Q: The target is a bacterial VRR-NUC domain-containing protein: MTPEGKVKKQVKKILDDIGAYHFSPMTAGFGRSGVPDIIACVKGKFIGIECKAGKNEPTLLQKHNMKLINQSGGLSIVVNESNIEALLTLVKEI

The starting antibody Fv, numbered sequentially along each chain, is: VH: EVQLVESGGGVVQPGRSLRLSCAASEFTGVVLRMHWVRQAPGKGLEWVALIKWIKGDTYYADSVKGRFTISRDNSKNTLYLQMNSLRAEDTAVYYCARTQIGDDGPYTGMLVWGQGTTVTVSS VL: EIVMTQSPAFMSATPGDKVNISCKASQDIKNKLNWYQQKPGEAAIFIIQEASKLLPGISPRFSGSGYGTDFTLTINNIESEDAAYYFCLQNYEYPQTFGGGTKVEIK

A: All structures and binding effects here are computed predictions, not measurements.

Q: Can I order heavy Glu26→Phe, Gly29→Asn, Leu32→Ile and Asp103→Glu without losing binding? Glu26 salt-bridges target Lys67, Leu32 meets target Glu93, and the others make glancing contacts.

A: No, predicted binding drops. Heavy Ile32 keeps its contact and Glu103 pairs with target Lys55, but losing the Lys67 bridge may outweigh that.

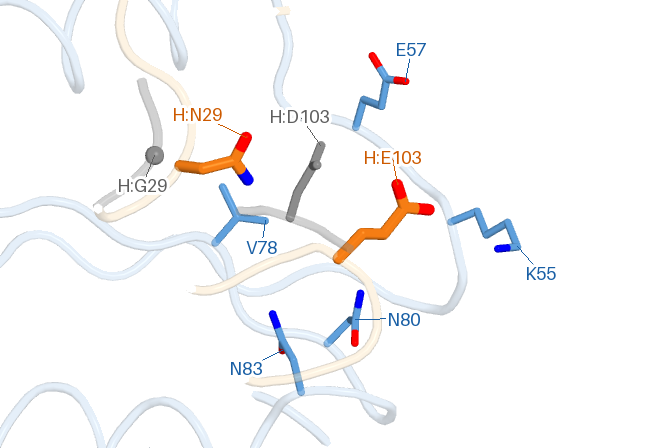
Heavy Asp103→Glu and Gly29→Asn with target Lys55 and Asn80; old side chains are gray, new ones orange, target residues blue. The close-ups each come from a single predicted structure, whose polar contacts are dashed; the text counts only contacts that most of the models share.

Q: Would skipping heavy Thr28→Val with Ile54→Arg mean missing a better binder? Thr28 grazes the target, while Ile54 rests against target Leu75, Glu93 and Ile94.

A: No, predicted binding falls sharply, and no reliable pose emerges. That largely hydrophobic patch may reject arginine's charge.

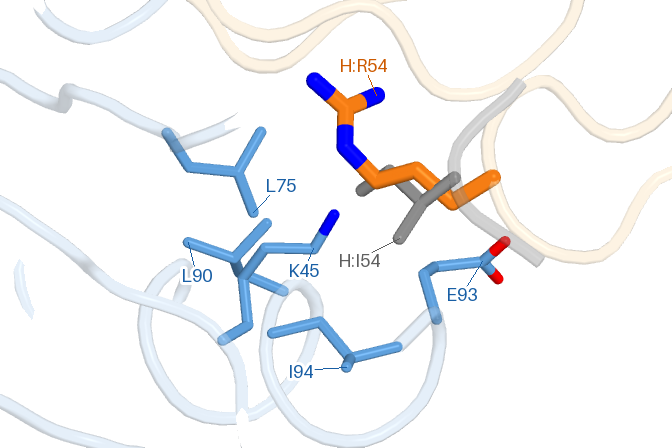
Heavy Ile54→Arg with target Leu75, Glu93 and Ile94.

Q: True or false: heavy Phe27→Leu, Arg33→Ala, Lys55→Arg and Asp103→Val strengthen binding. Arg33 salt-bridges target Glu93, Lys55 meets target Glu93 and Ile94, and the others hardly engage.

A: False; predicted binding is essentially unchanged. Heavy Arg55 keeps both contacts, and heavy Lys52 takes over the salt bridge, probably compensating for Arg33.

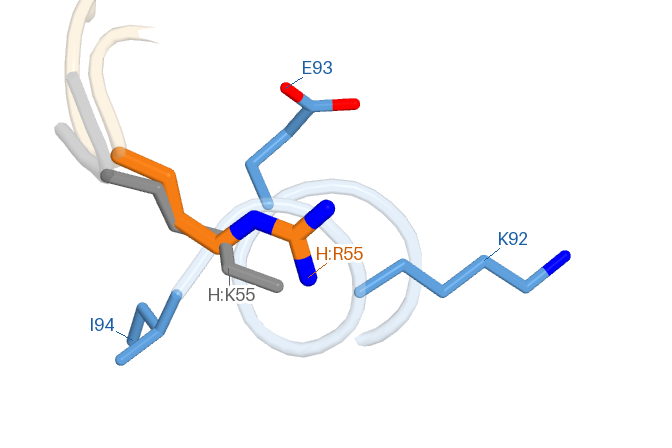
Heavy Lys55→Arg with target Lys92, Glu93 and Ile94.

Q: Does heavy Thr28→Ser, Ile54→Leu, Ile101→Val and Pro106→Lys give tighter binding than the parent sequence? Ile54 covers the target's Leu75 patch; Ile101 and Pro106 touch target Ala86.

A: No, modelled binding is far weaker. Heavy Leu54 and Val101 still pack and Lys106 reaches target Thr89, while heavy Glu26 loses its packing. These contacts don't readily explain so large a drop.

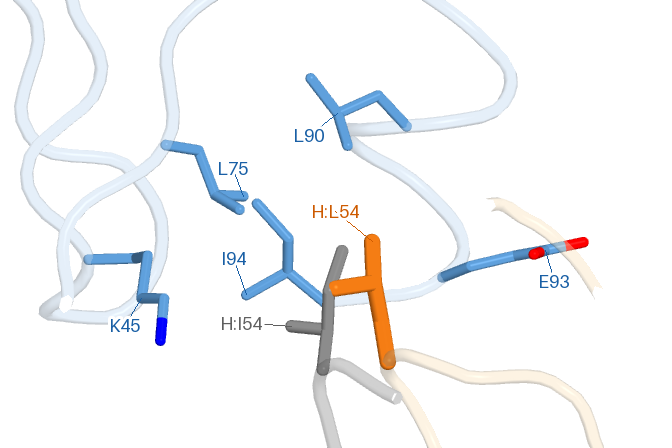
Heavy Ile54→Leu with target Leu75, Leu90 and Glu93.

Q: What is your estimate for heavy Asp104→Ser with Pro106→Val? Asp104 has no stable partner, and Pro106 touches target Ala86.

A: Binding strengthens, by this prediction, and both mutations enter the parent sequence. Heavy Val106 spans target Ala86 and Thr89, while heavy Ser104 skims target Ser82 and Asn83. Broader packing on the helix may help.

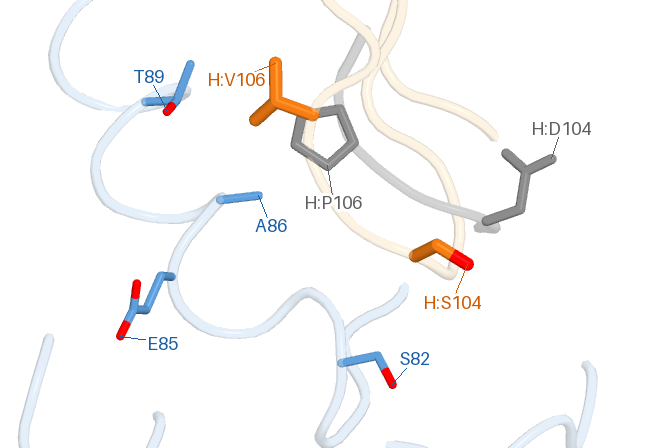
Heavy Pro106→Val and Asp104→Ser with target Ser82, Ala86 and Thr89.

Q: Would heavy Gly105→Thr with Val106→Gln mature affinity? Gly105 brushes target Ser82 and Asn83; Val106 covers target Ala86 and Thr89.

A: No, predicted affinity erodes. Heavy Gln106 hydrogen-bonds to target Thr89 but leaves Ala86, whose methyl group probably prefers a nonpolar neighbor.

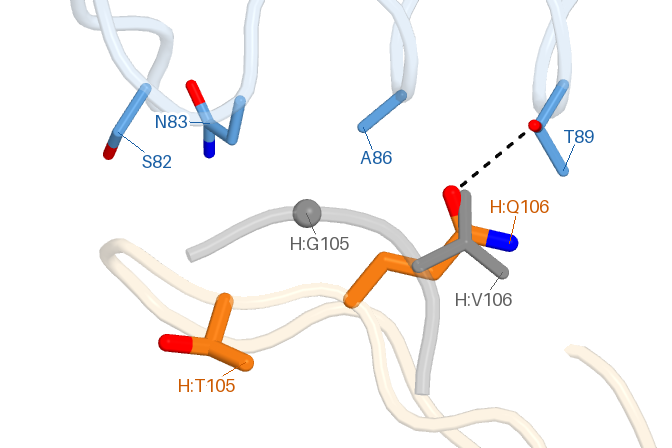
Heavy Val106→Gln and Gly105→Thr with target Asn83, Ala86 and Thr89.

Q: Can I safely order heavy Val30→Leu, Ile54→Asn, Ile101→Leu and Gly105→Arg? Val30 and Ile101 now share target Ile77, and Ile54 covers the Leu75 patch.

A: No, expect much weaker binding. The antibody shifts, heavy Asn54 moves toward target Lys43 and Lys45, and backbone hydrogen bonds to target Asn80 and Asn83 disappear. Losing a hydrophobic anchor may be responsible.

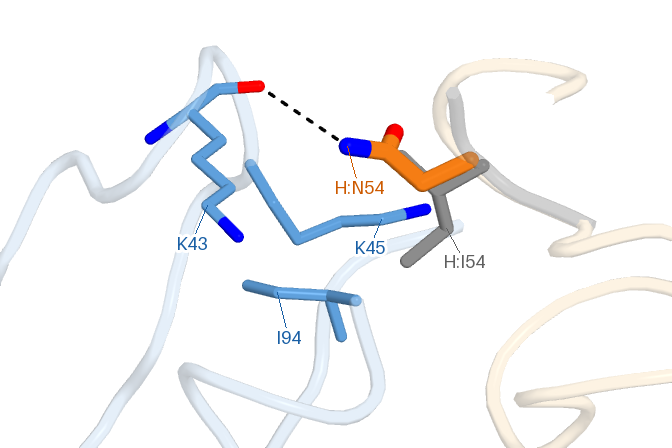
Heavy Ile54→Asn with target Lys43, Lys45 and Ile94, the old binder overlaid on the new pose.

Q: I'm tempted to drop heavy Ile54→Lys with Ile101→Met. Would I miss a better binder? These isoleucines contact the target's Leu75 patch and its Ile77 and Ala86, respectively.

A: No, predicted binding declines steeply, with no dependable pose. Charge at heavy position 54 is again a suspect, though methionine may contribute.

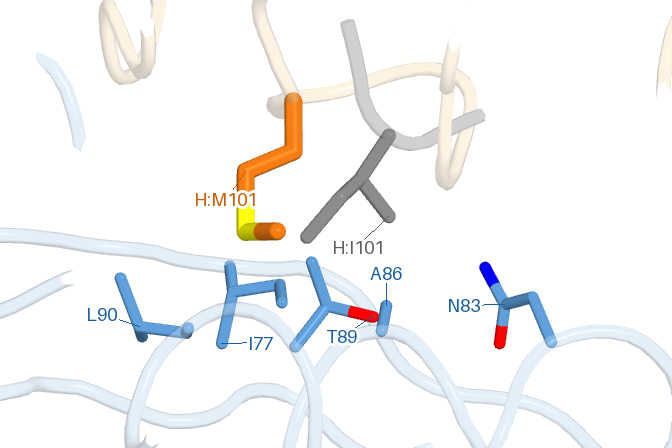
Heavy Ile101→Met with target Ile77, Ala86 and Leu90.

Q: True or false: heavy Trp53→Met, Gly102→Lys, Asp103→Asn and Val106→Pro strengthen binding. Trp53 lacks a steady partner, the 102 and 103 backbones bond to target Asn83 and Asn80, and Val106 covers target Ala86 and Thr89.

A: False; computed binding weakens. Both backbone bonds survive and heavy Asn103 adds a hydrogen bond to target Glu57. Proline trades target Thr89 for Glu85, possibly a poorer fit.

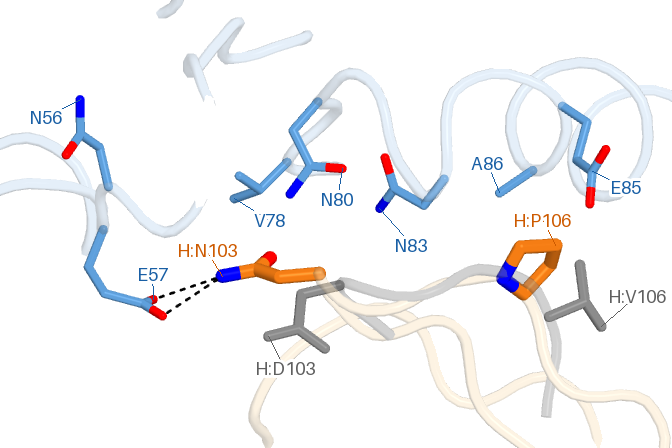
Heavy Asp103→Asn and Val106→Pro with target Glu57, Asn80, Glu85 and Ala86.

Q: Does the candidate with heavy Thr28→Asn, Lys55→Trp, Ile101→Gln and Val106→Ile bind more tightly? Thr28 is unengaged, Lys55 meets target Glu93 and Ile94, and the other two share target Ala86.

A: No, predicted binding is far weaker. The pose moves, heavy Trp55 settles on target Gly44 and Lys45, and both backbone bonds break. Tryptophan's bulk or glutamine's polarity beside target Ile77 could be the cause.

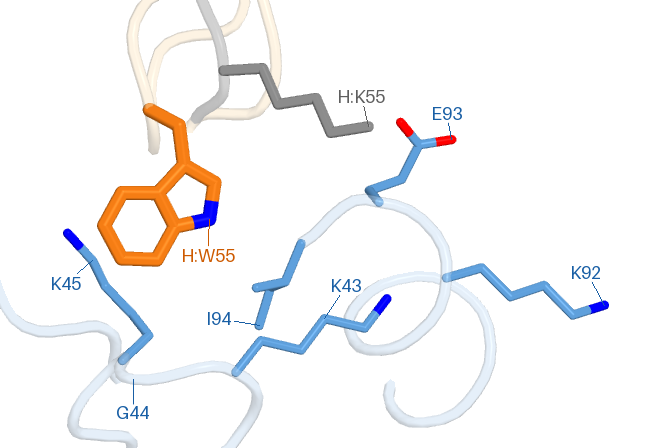
Heavy Lys55→Trp with target Gly44, Lys45, Glu93 and Ile94.

Q: How do you rate heavy Ser104→Val with Gly105→Phe? Both old residues only skim target Ser82 and Asn83.

A: Binding weakens greatly, by this prediction. The antibody shifts, and both replacements merely graze target Asn83. Contacts explain little here; the loop may need glycine's flexibility.

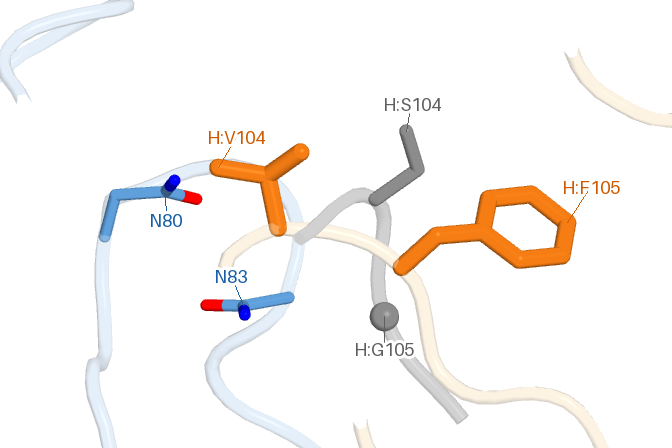
Heavy Ser104→Val and Gly105→Phe with target Asn80 and Asn83, the old binder overlaid on the new pose.

Q: Would heavy Glu26→Asp, Thr28→Leu, Gly102→Asp and Ser104→Asn count as affinity-maturing? Glu26 and Thr28 currently lack stable contacts; Gly102's backbone bonds to target Asn83, which Ser104 brushes.

A: Yes, predicted affinity improves, and all four join the parent sequence. Heavy Asp26 salt-bridges target Lys67, heavy Leu28 lies against target Pro58 and Lys63, and heavy Asp102 keeps the backbone bond. Heavy Asn104 and the Asp103 backbone hydrogen-bond to target Lys55. Together these gains probably outweigh heavy Ile101 leaving target Ile77.

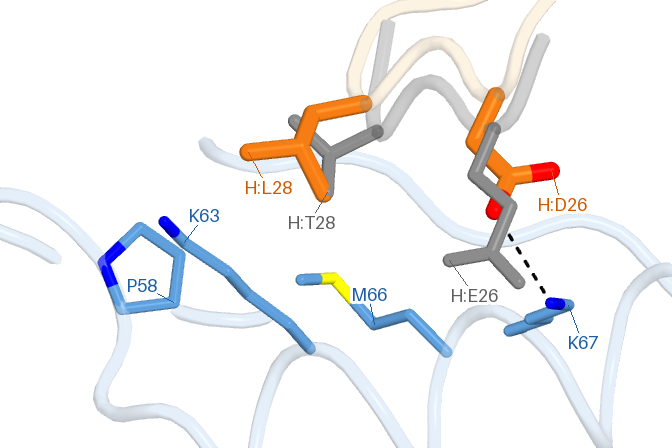
Heavy Thr28→Leu and Glu26→Asp with target Pro58, Lys63 and Lys67.

Q: Can I order heavy Gly29→Pro with Leu32→Tyr without worry? Gly29 has no lasting contact, and Leu32 rests on target Glu93.

A: No, expect a large loss. Proline reaches target Ser76, but tyrosine disengages and the shifted antibody loses bonds to target Lys67, Asn83 and Lys55. A stiffer, bulkier CDR-H1 may fit poorly.

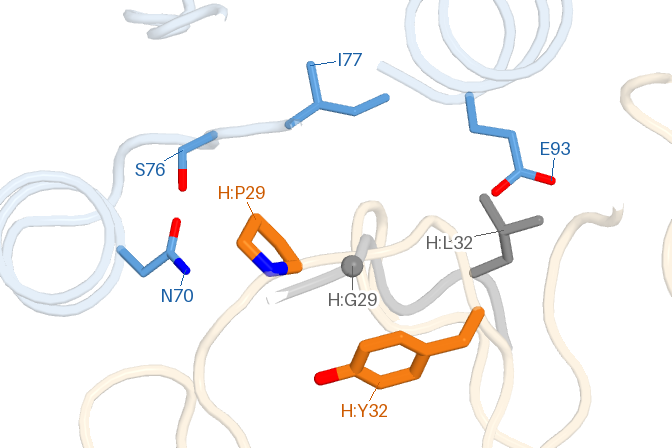
Heavy Gly29→Pro and Leu32→Tyr with target Ser76 and Glu93.

Q: Would omitting heavy Leu28→Phe, Val30→Leu, Leu32→Lys and Lys55→Arg cost me a better binder? In order, they touch target Pro58 and Lys63, Ile77, Glu93, and Glu93 and Ile94.

A: No, modelled binding declines sharply. Heavy Phe28 slides toward target Met66, heavy Leu30 and Lys32 hardly engage, and the bridge to target Lys67 breaks as the pose changes. Disrupted CDR-H1 packing is a plausible cause.

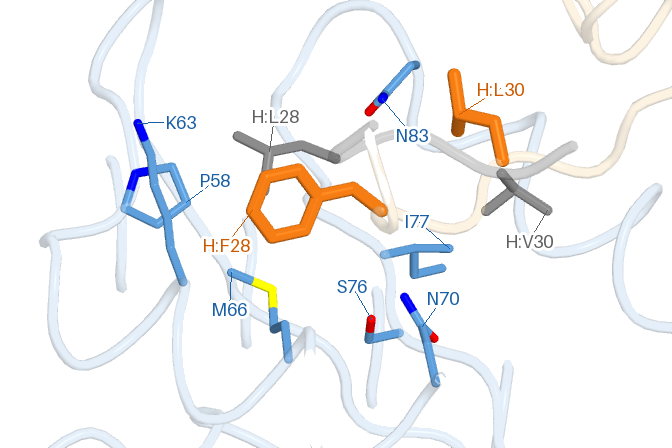
Heavy Leu28→Phe and Val30→Leu with target Lys63, Met66 and Ile77.

Q: True or false: heavy Gly29→Val, Arg33→Gly, Asp102→Glu and Asn104→Gln strengthen binding. Gly29 is free; the others bond to target Glu93, Asn83 and Lys55, respectively.

A: False; predicted binding is far weaker, without a trustworthy pose. An earlier candidate tolerates losing heavy Arg33, so altered loop shape may matter more than that salt bridge.

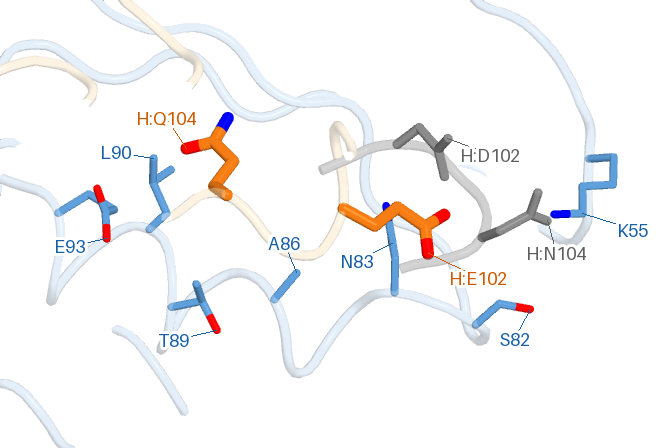
Heavy Asn104→Gln and Asp102→Glu with target Lys55 and Asn83, the variant overlaid on the parent's pose.

Q: Does heavy Leu28→Asn with Val30→Thr bind more tightly than the parent sequence? Leu28 contacts target Pro58 and Lys63, and Val30 target Ile77.

A: No, computed binding is weaker. Asparagine retains only target Pro58, and threonine hydrogen-bonds to the target's Ser76 backbone. That bond apparently cannot replace the lost nonpolar packing.

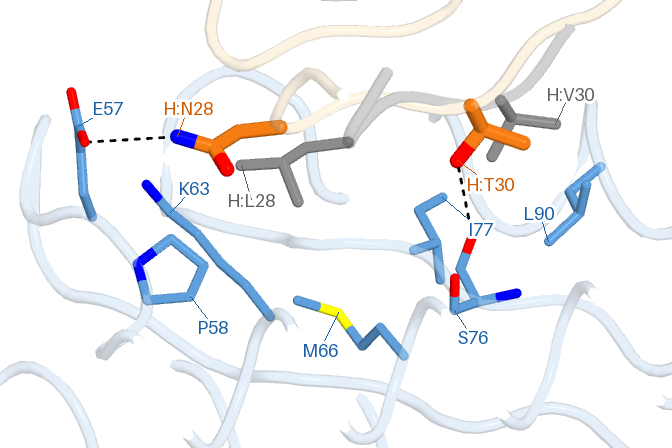
Heavy Leu28→Asn and Val30→Thr with target Pro58, Ser76 and Ile77.

Q: Does heavy Leu28→Tyr with Asp103→Gly strengthen, weaken or preserve binding? Leu28 meets target Pro58 and Lys63; Asp103's backbone bonds to target Lys55 and Asn80.

A: It preserves binding, by this prediction, so the parent sequence stays. Tyrosine lies against target Lys63 and Met66, perhaps replacing leucine's packing, and glycine keeps the Asn80 bond, which needs no side chain.

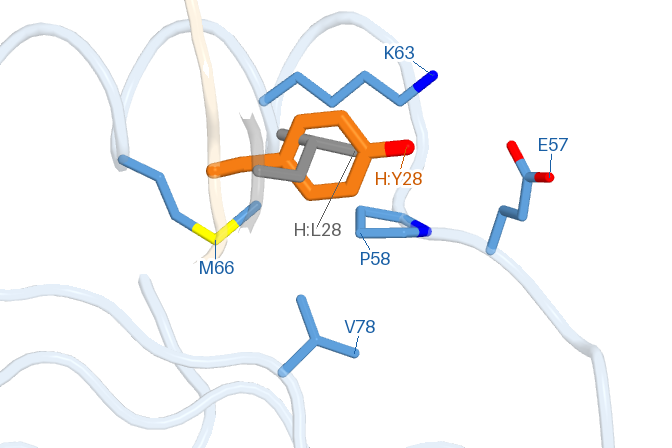
Heavy Leu28→Tyr with target Pro58, Lys63 and Met66.

Q: Which design comes out best overall?

A: The one carrying heavy Glu26→Asp, Thr28→Leu, Gly102→Asp, Asp104→Asn and Pro106→Val. It has a confidently modelled interface and is predicted to bind far better than the start: VH: EVQLVESGGGVVQPGRSLRLSCAASDFLGVVLRMHWVRQAPGKGLEWVALIKWIKGDTYYADSVKGRFTISRDNSKNTLYLQMNSLRAEDTAVYYCARTQIDDNGVYTGMLVWGQGTTVTVSS VL: EIVMTQSPAFMSATPGDKVNISCKASQDIKNKLNWYQQKPGEAAIFIIQEASKLLPGISPRFSGSGYGTDFTLTINNIESEDAAYYFCLQNYEYPQTFGGGTKVEIK

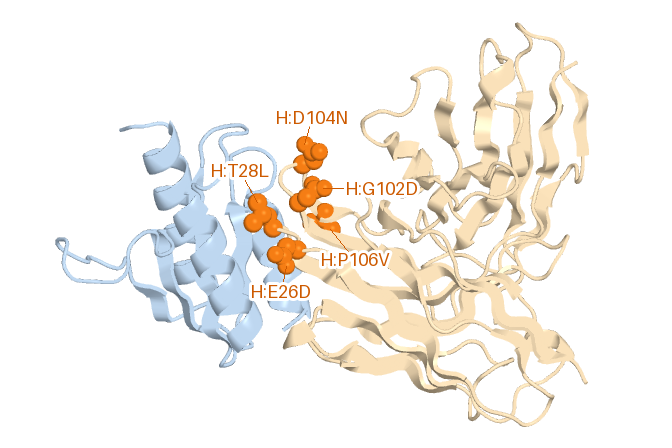
The final complex, target pale blue and binder pale orange, with side chains changed from the start as orange spheres.

Q: What does this target want from a binder?

A: The predictions favor nonpolar packing from the heavy chain: Ile54 on target Leu75 and Ile94, Val30 on target Ile77, Ile101 and Val106 around target Ala86, and Leu28 by target Pro58 and Lys63. Polar partners complete the interface: heavy Asp26 for target Lys67, a basic residue for target Glu93, and heavy Asn104 with the preceding backbone for target Lys55, Asn80 and Asn83.

They disfavor replacing heavy Ile54, putting polar groups at the nonpolar positions, and enlarging heavy Gly29 or Gly105. Because every candidate combines mutations, each of these preferences remains an inference.